# Side-Chain Swaps in a Minibinder Against a DUF4468 Domain-Containing Protein

The target was a DUF4468 domain-containing protein.

Target sequence: MIKRFAYLIFINLLCLSFTSKADEITLESIPSTEGAGLICRKNKIEINIYGETYRGKITVIKNSNRYQVISNAEYYNVPIYYHDENIKSEVVFTVTKRYFIQNKKVVSAISSDPIDKEKAEEELSLISIALKEAHENKKCLSWNIQ

Starting binder sequence: MSFDEEREEWIAEVVEAARELAAELAREGSDAKFVYVAVTDEEDAREIARRLNGTFLPPDDDDDEYKVAVPVRPAR

Here is the predicted structure of the unmutated complex.
């Protein structure tokens, strides 16, 4: 029992080590009530944004001279840490979006919600804000989307 | 590369991504009825609508994008 559990933990730690060649930074320039972070990998960056009733993840995928941005947002009925016998925190609404970017311009967007151009521009600006902060801290230097 | 080859590659990528999102929403039991695609060229939107069996949506007065609504759960 214990040996098998330790083996599973060891395997997971080894996997994390092989995939942990990444820059990480806690972000202060992005508005959030529970924090925000950026992880930069060779071909992918991830921005996680946490609120009391919100979990957001923006993934930027580099493919040659093109980028895809995948935004996944989960909205909760009550604060995520809330516990009550009769009410549990559950995801009540999700929004998934994908943006295709070529030559620094959005050429198309796909969304589970009706598309709002102003909201899309605001969401995409978070990438520039995050990378600017990371660069000021000498992190994620191989990434330049601006 | 020719304009037609670049356009075809781009449209195919958008079509595939829209199908993947629709399938994911259906699989998760989402309340969403449509996946929306927005592009800046009317002919591209109409071609995307044709490939996805979706509905072309002309832009609103203040919107310079053309949209396609794709059913998450297509008719049988």
């Amino acid at each position: 029992m214990i040996k098998r559990f330790a083996y599973l933990i060891f395997i997971n730690l080894l996997c994390l080590s092989f995939t942990s060649k990444a820059d990480e930074i806690t972000l202060e320039s992005i508005p959030s009530t529970e924090g925000a972070g950026l992880i930069c990998r060779k071909n992918k960056i991830e921005i996680n944004i946490y609120g009391e009733t919100y979990r957001g993840k923006i993934t930027v995928i580099k493919n040659s001279n093109r980028y895809q941005v995948i935004s996944n947002a989960e909205y909760y009925n009550v604060p995520i840490y809330y516990h009550d016998e009769n009410i549990k925190s559950e995801v009540v609404f999700t929004v998934t979006k994908r943006y295709f970017i070529q030559n620094k311009k959005v050429v198309s967007a796909i969304s589970s919600d009706p598309i709002d151009k102003e909201k899309a521009e605001e969401e995409l600006s978070l990438i520039s804000i995050a990378l600017k902060e990371a660069h000021e801290n000498k992190k994620c230097l191989s990434w330049n989307i601006q | 590369m020719s304009f037609d080859e670049e356009r075809e590659e781009w449209i195919a990528e958008v079509v595939e991504a829209a199908r993947e999102l629709a399938a994911e929403l259906a699989r998760e039991g989402s309340d969403a009825k449509f996946v929306y695609v927005a592009v800046t060229d009317e002919e591209d939107a109409r071609e995307i609508a044709r490939r996805l069996n979706g509905t072309f949506l002309p832009p609103d007065d203040d919107d310079d994008e053309y949209k396609v609504a794709v059913p998450v759960r297509p008719a049988r």

All structures were modelled, and every effect on binding is a prediction rather than a measurement.

## The first strand and the loop before it

The first mutant combined F34Q and A38L in the binder's first strand. F34 grazed target S111 and S112, while A38 paired its backbone with target A109 and rested against I115. The mutant was predicted to underperform the starting design, which remained the incumbent. L38 kept the pairing but lay against target A109 and D116, and binder D64 lost its salt bridge to target K117. The leucine may have crowded this edge, although F34Q could also have contributed.

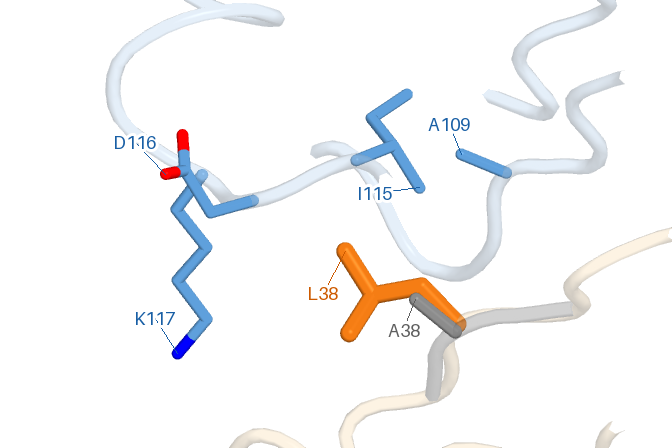
A38L near target A109, I115, D116 and K117, with the old side chain gray, the new one orange and target residues blue. Dashes in these pictures mark polar contacts in a single prediction; the text counts only contacts that most of the models share.

The next mutant paired A18F, at a first-helix alanine touching target I110, with A32T, at a loop residue that brushed target S112. With these in place, predicted binding was far weaker than for the incumbent. No reliable bound arrangement emerged. A ring may not fit where a methyl group met I110, but neither swap was tested alone.

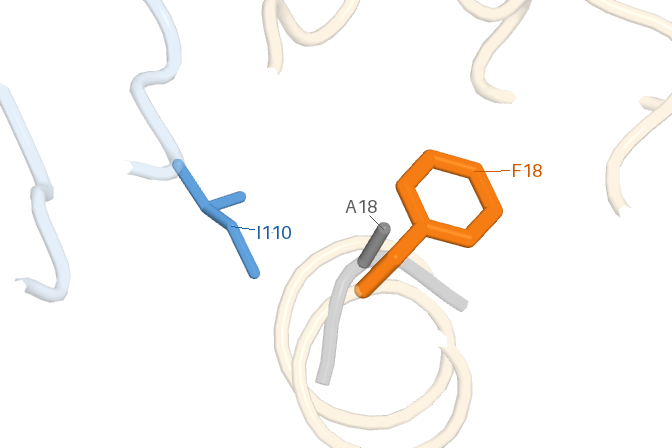
A18F beside target I110.

## The face of the first helix

E20F and L21F altered neighbouring helix positions. Binder E20 scarcely reached target R98, whereas L21 lay against target T96 and S111. Following these swaps, the binder was predicted to bind far more weakly, and the model could not place it with confidence. L21F seemed the likelier cause, since it put a rigid ring into an occupied site.

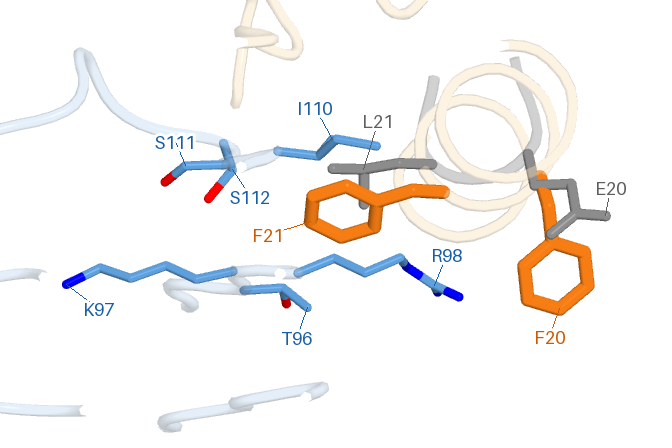
L21F and E20F near target T96, R98, I110, S111 and S112.

The binder was then altered by E20F together with E6N, which replaced a helix glutamate hydrogen-bonded to target Q102. Its predicted grip stayed about as it was, and the incumbent stood. Neither new residue held a lasting contact. The bond to Q102 thus appeared dispensable, and the tolerance of F20 strengthened the case against L21F.

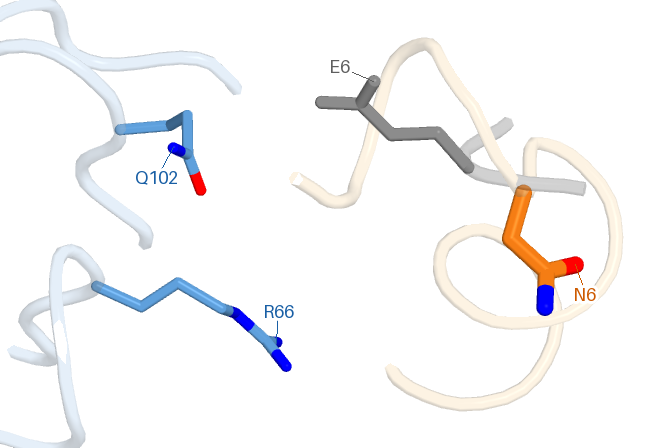
E6N near target R66 and Q102.

Another mutant joined E13Q to the loop swap A32M. Binder E13 had formed a salt bridge with target R66, hydrogen-bonded to Q68 and leaned on F100, while A32 only skimmed S112. The predicted outcome was a steep decline, with no dependable model of the complex. Glutamine lacks the charge that complements R66, a plausible cause, though methionine may have shared responsibility.

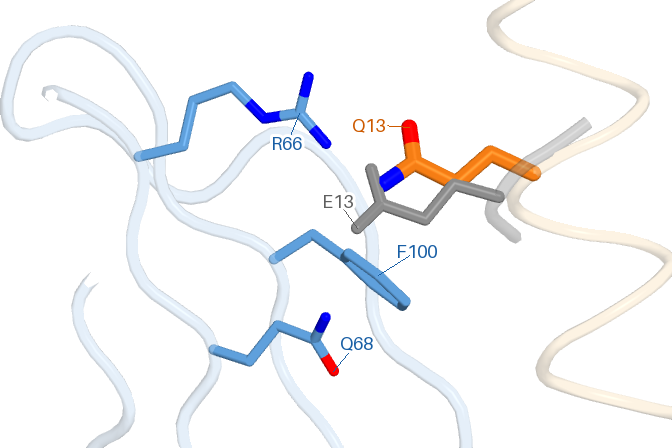
E13Q facing target R66, Q68 and F100.

## The strand's far end and the second helix

V39T changed a first-strand valine that lightly touched target V107 and S108. This mutant was predicted to outperform the incumbent and replaced it. T39 hydrogen-bonded to the backbone of target V107 and settled against S108, while binder A38 and T40 gained backbone hydrogen bonds to S108 and V107, respectively. Threonine keeps valine's strand-friendly branching and adds a hydroxyl, which probably helped extend the pairing, even as binder E13 and A17 left target F100.

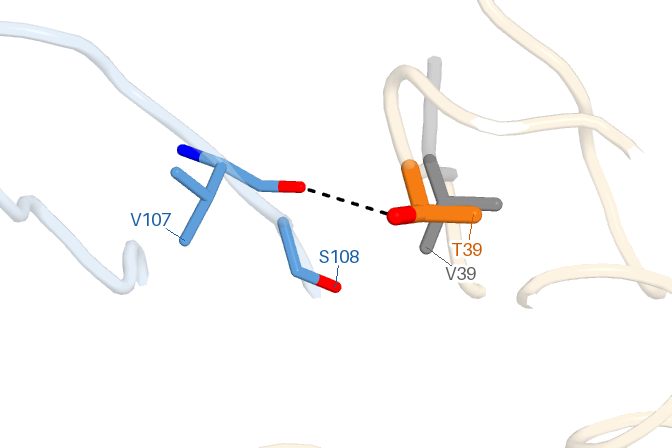
V39T beside target V107 and S108.

D44N removed a charge from the binder's second helix, at a position with no persistent target contact. With it in place, predicted binding was about the same as for the incumbent, and it was not kept. N44 also stayed clear of the target, which presumably explained the indifference.

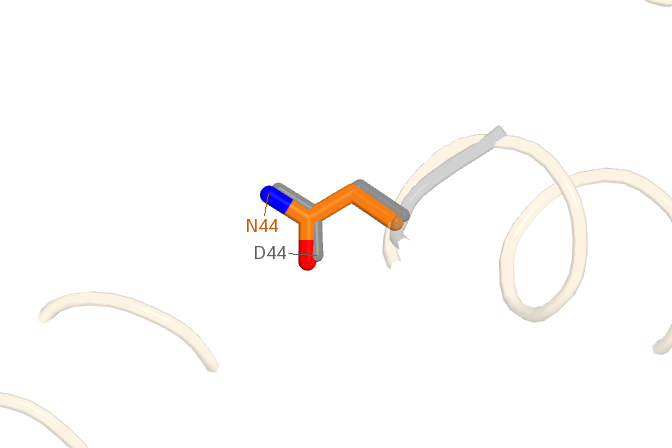
D44N, with no target residue close enough to be drawn.

## The start of the first helix

E9R and W10F came together. In the incumbent, binder E9 formed a salt bridge with target R66, and W10 rested on target S108. Following the swaps, the binder was predicted to bind more strongly, and both were carried forward. R9 only grazed R66, but F10 nestled among target R66, F100, V107 and S108. The smaller ring may have fitted this patch well enough to offset the lost salt bridge, although the swaps were never separated.

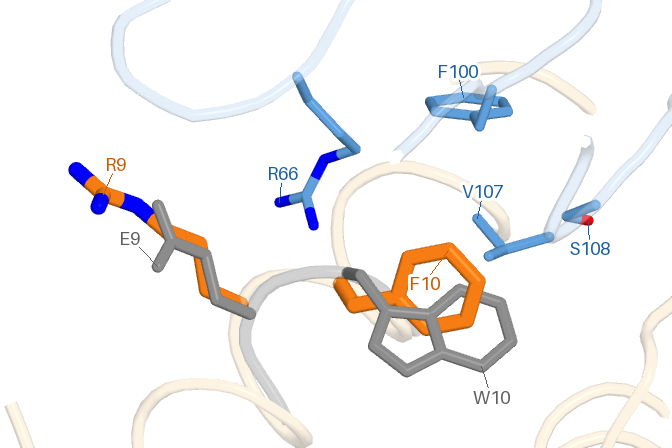
W10F and E9R near target R66, F100, V107 and S108.

## The strand pairing and its flanking loops

The binder was next altered by A38F, at the alanine whose backbone now bonded to target S108 and A109. Its predicted grip was loosened, and the incumbent stayed. F38 preserved those bonds and added contact with target S108, A109 and I115. The helix contacts also changed, with binder L21 meeting target I110 and A18 leaving it. Bulk may have disturbed the helix's seating, but the contacts gave no clear explanation.

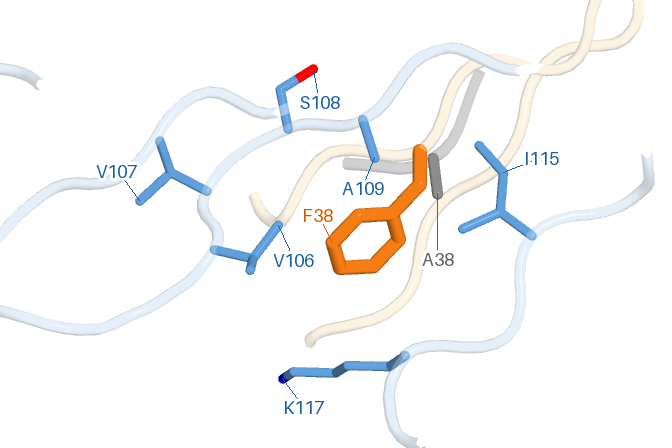
A38F near target S108, A109 and I115.

A38F was then combined with A32K, at the loop alanine that still barely reached target S112. The predicted outcome was an improvement, and this double mutant became the incumbent. K32 formed a salt bridge with target D113 and hydrogen-bonded to S112 and the T94 backbone, while F38 lay on target V106, S108 and A109. Because A38F alone had lowered predicted binding, the lysine evidently made the difference, probably by anchoring its amine in a polar, acidic site. Whether F38 helped alongside it remained unknown.

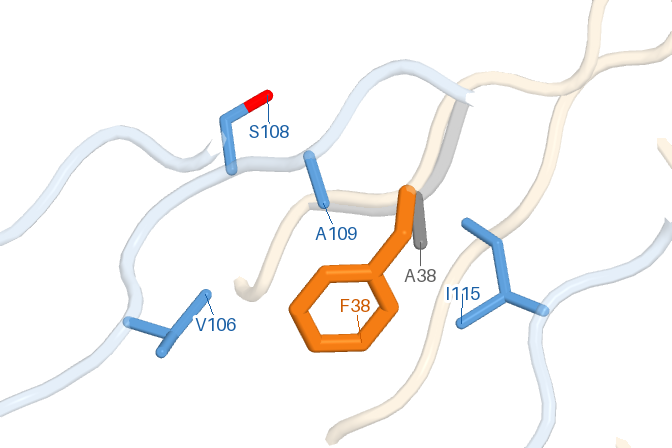
A38F beside target V106, S108, A109 and I115.

T40I changed the loop residue just after the first strand, which touched target V107 and paired backbones with it. The mutant's predicted binding paralleled the incumbent's, and the swap was dropped. I40 made the same contacts, as expected if the backbone mattered more here than the hydroxyl.

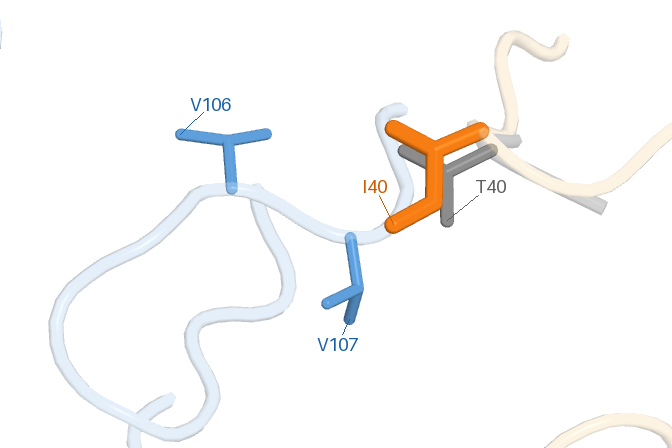
T40I beside target V106 and V107.

## The ends of the first helix

E6N and L21F were now paired. Binder E6 only brushed target N65, while L21 sat against target T96, S111 and S112. With both in place, predicted binding was far weaker than for the incumbent. N6 made no stable contact and F21 kept the leucine's partners, but binder V14 left target I110, K32 lost its bond to T94, and T40 no longer packed against V107. Since E6N had been tolerated earlier, the ring probably wedged the surfaces apart.

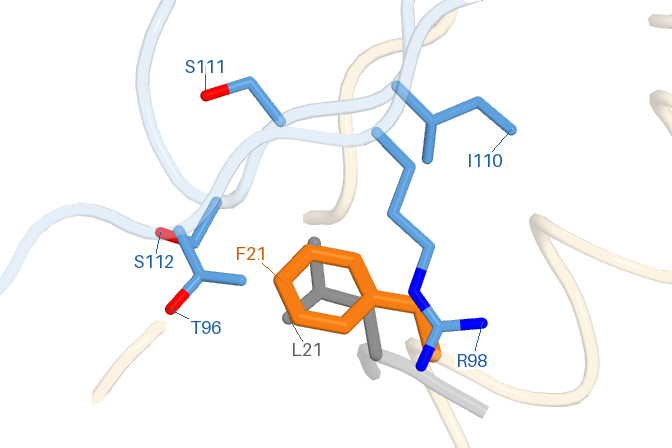
L21F near target T96, R98, I110, S111 and S112.

## The periphery of the strands

K67R affected a second-strand lysine that had touched target I115 in the starting design but no longer did so consistently. Following the swap, the binder was predicted to bind about as strongly as before, so the lysine stayed. R67 likewise found no partner, leaving this conservative exchange little to influence.

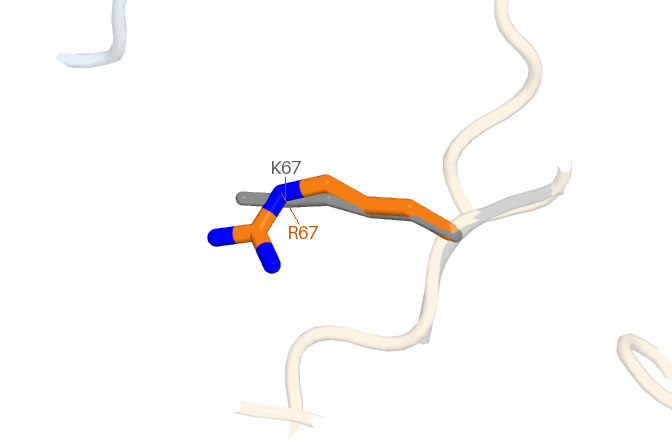
K67R, with no target residue near enough to be drawn.

The binder was also altered by T39F with T40I, replacing the threonines that hydrogen-bonded to the backbone of target V107. Its predicted grip was essentially unchanged, and neither swap was retained. F39 lost that bond but rested on target S108, while I40 kept its backbone pairing and reached target K105. Binder E13 also regained target Q68 and F100. These gains may have compensated for the missing hydroxyl.

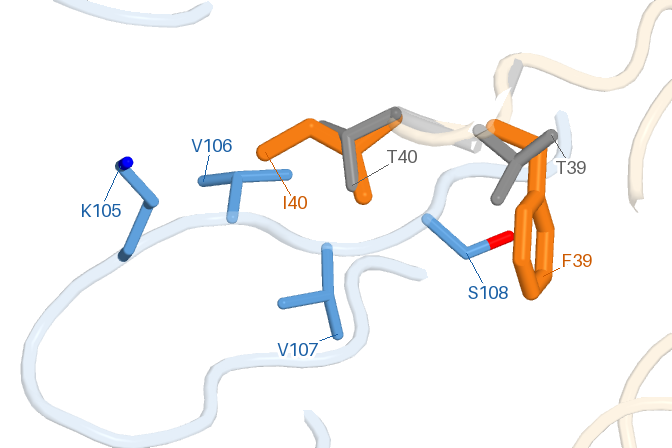
T40I and T39F along target K105, V106, V107 and S108.

A further mutant combined T40I, again beside target V107, with D63F, at a binder loop position without lasting contacts. The predicted outcome was no appreciable change, and the incumbent held. I40 added contact with target K105, F63 stayed unengaged, and binder F38 traded side-chain contact with target V106 and S108 for I115. These peripheral shifts apparently balanced out.

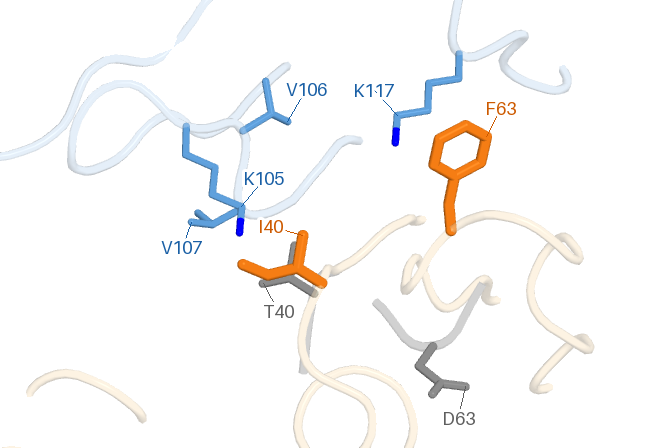
T40I and D63F, shown with target K105, V106, V107 and K117.

## The helix and loop on opposite sides of the site

F10M and K32L replaced the binder ring lying among target R66, F100, V107 and S108, and the lysine bonded to target T94, S112 and D113. The mutant was predicted to underperform the incumbent by a wide margin. M10 merely skimmed V107 and S108, and L32 kept only its packing against S112. Flexible methionine probably filled the patch poorly, and leucine can form neither side-chain hydrogen bonds nor salt bridges, but their separate costs were unresolved.

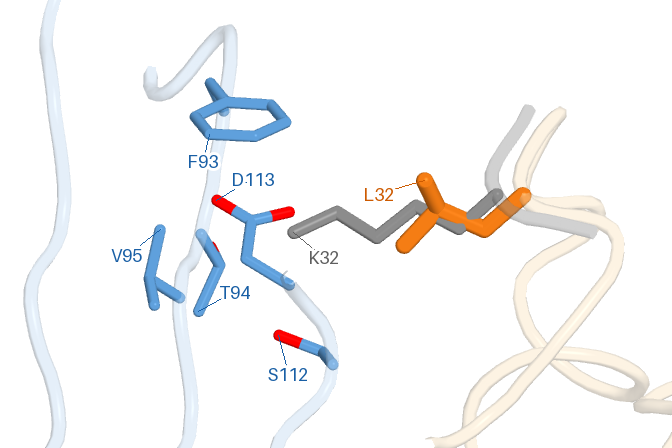
K32L near target T94, S112 and D113.

## What the predictions favored

The best design carried E9R, W10F, A32K, A38F and V39T, and was predicted to bind far better than the starting binder.

Final sequence: MSFDEERERFIAEVVEAARELAAELAREGSDKKFVYVFTTDEEDAREIARRLNGTFLPPDDDDDEYKVAVPVRPAR

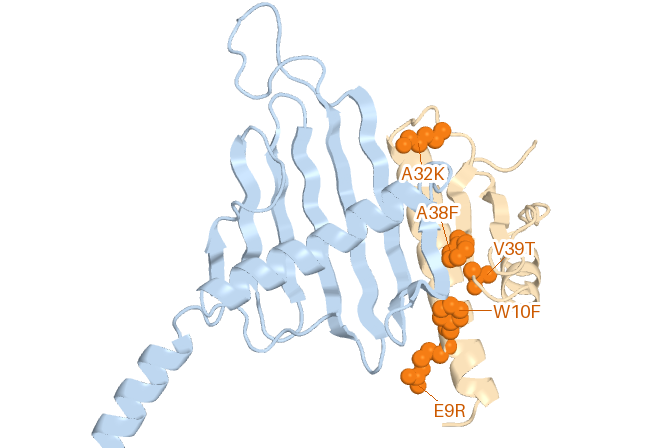
The final complex, with the target pale blue, the binder pale orange and side chains differing from the start as orange spheres.

The predictions favored a binder strand paired with target V107 through S111, using the backbones of Y36, F38 and T40. Threonine at binder position 39 suited this pairing better than valine, although phenylalanine was tolerated alongside T40I. On the helix, they favored phenylalanine at 10 against target F100 and V107, glutamate at 13 opposite target R66, and compact nonpolar residues at 14, 18 and 21 over target F100, I110 and T96. In the loop, they favored lysine at 32, facing target D113. Most of these preferences came from paired swaps and remained inferences.

The predictions argued against rings at binder position 21 and perhaps 18, against neutralizing E13 or K32, and against enlarging position 38 without K32 present. The swaps tried at binder positions 6, 20, 40, 44, 63 and 67 appeared to offer little.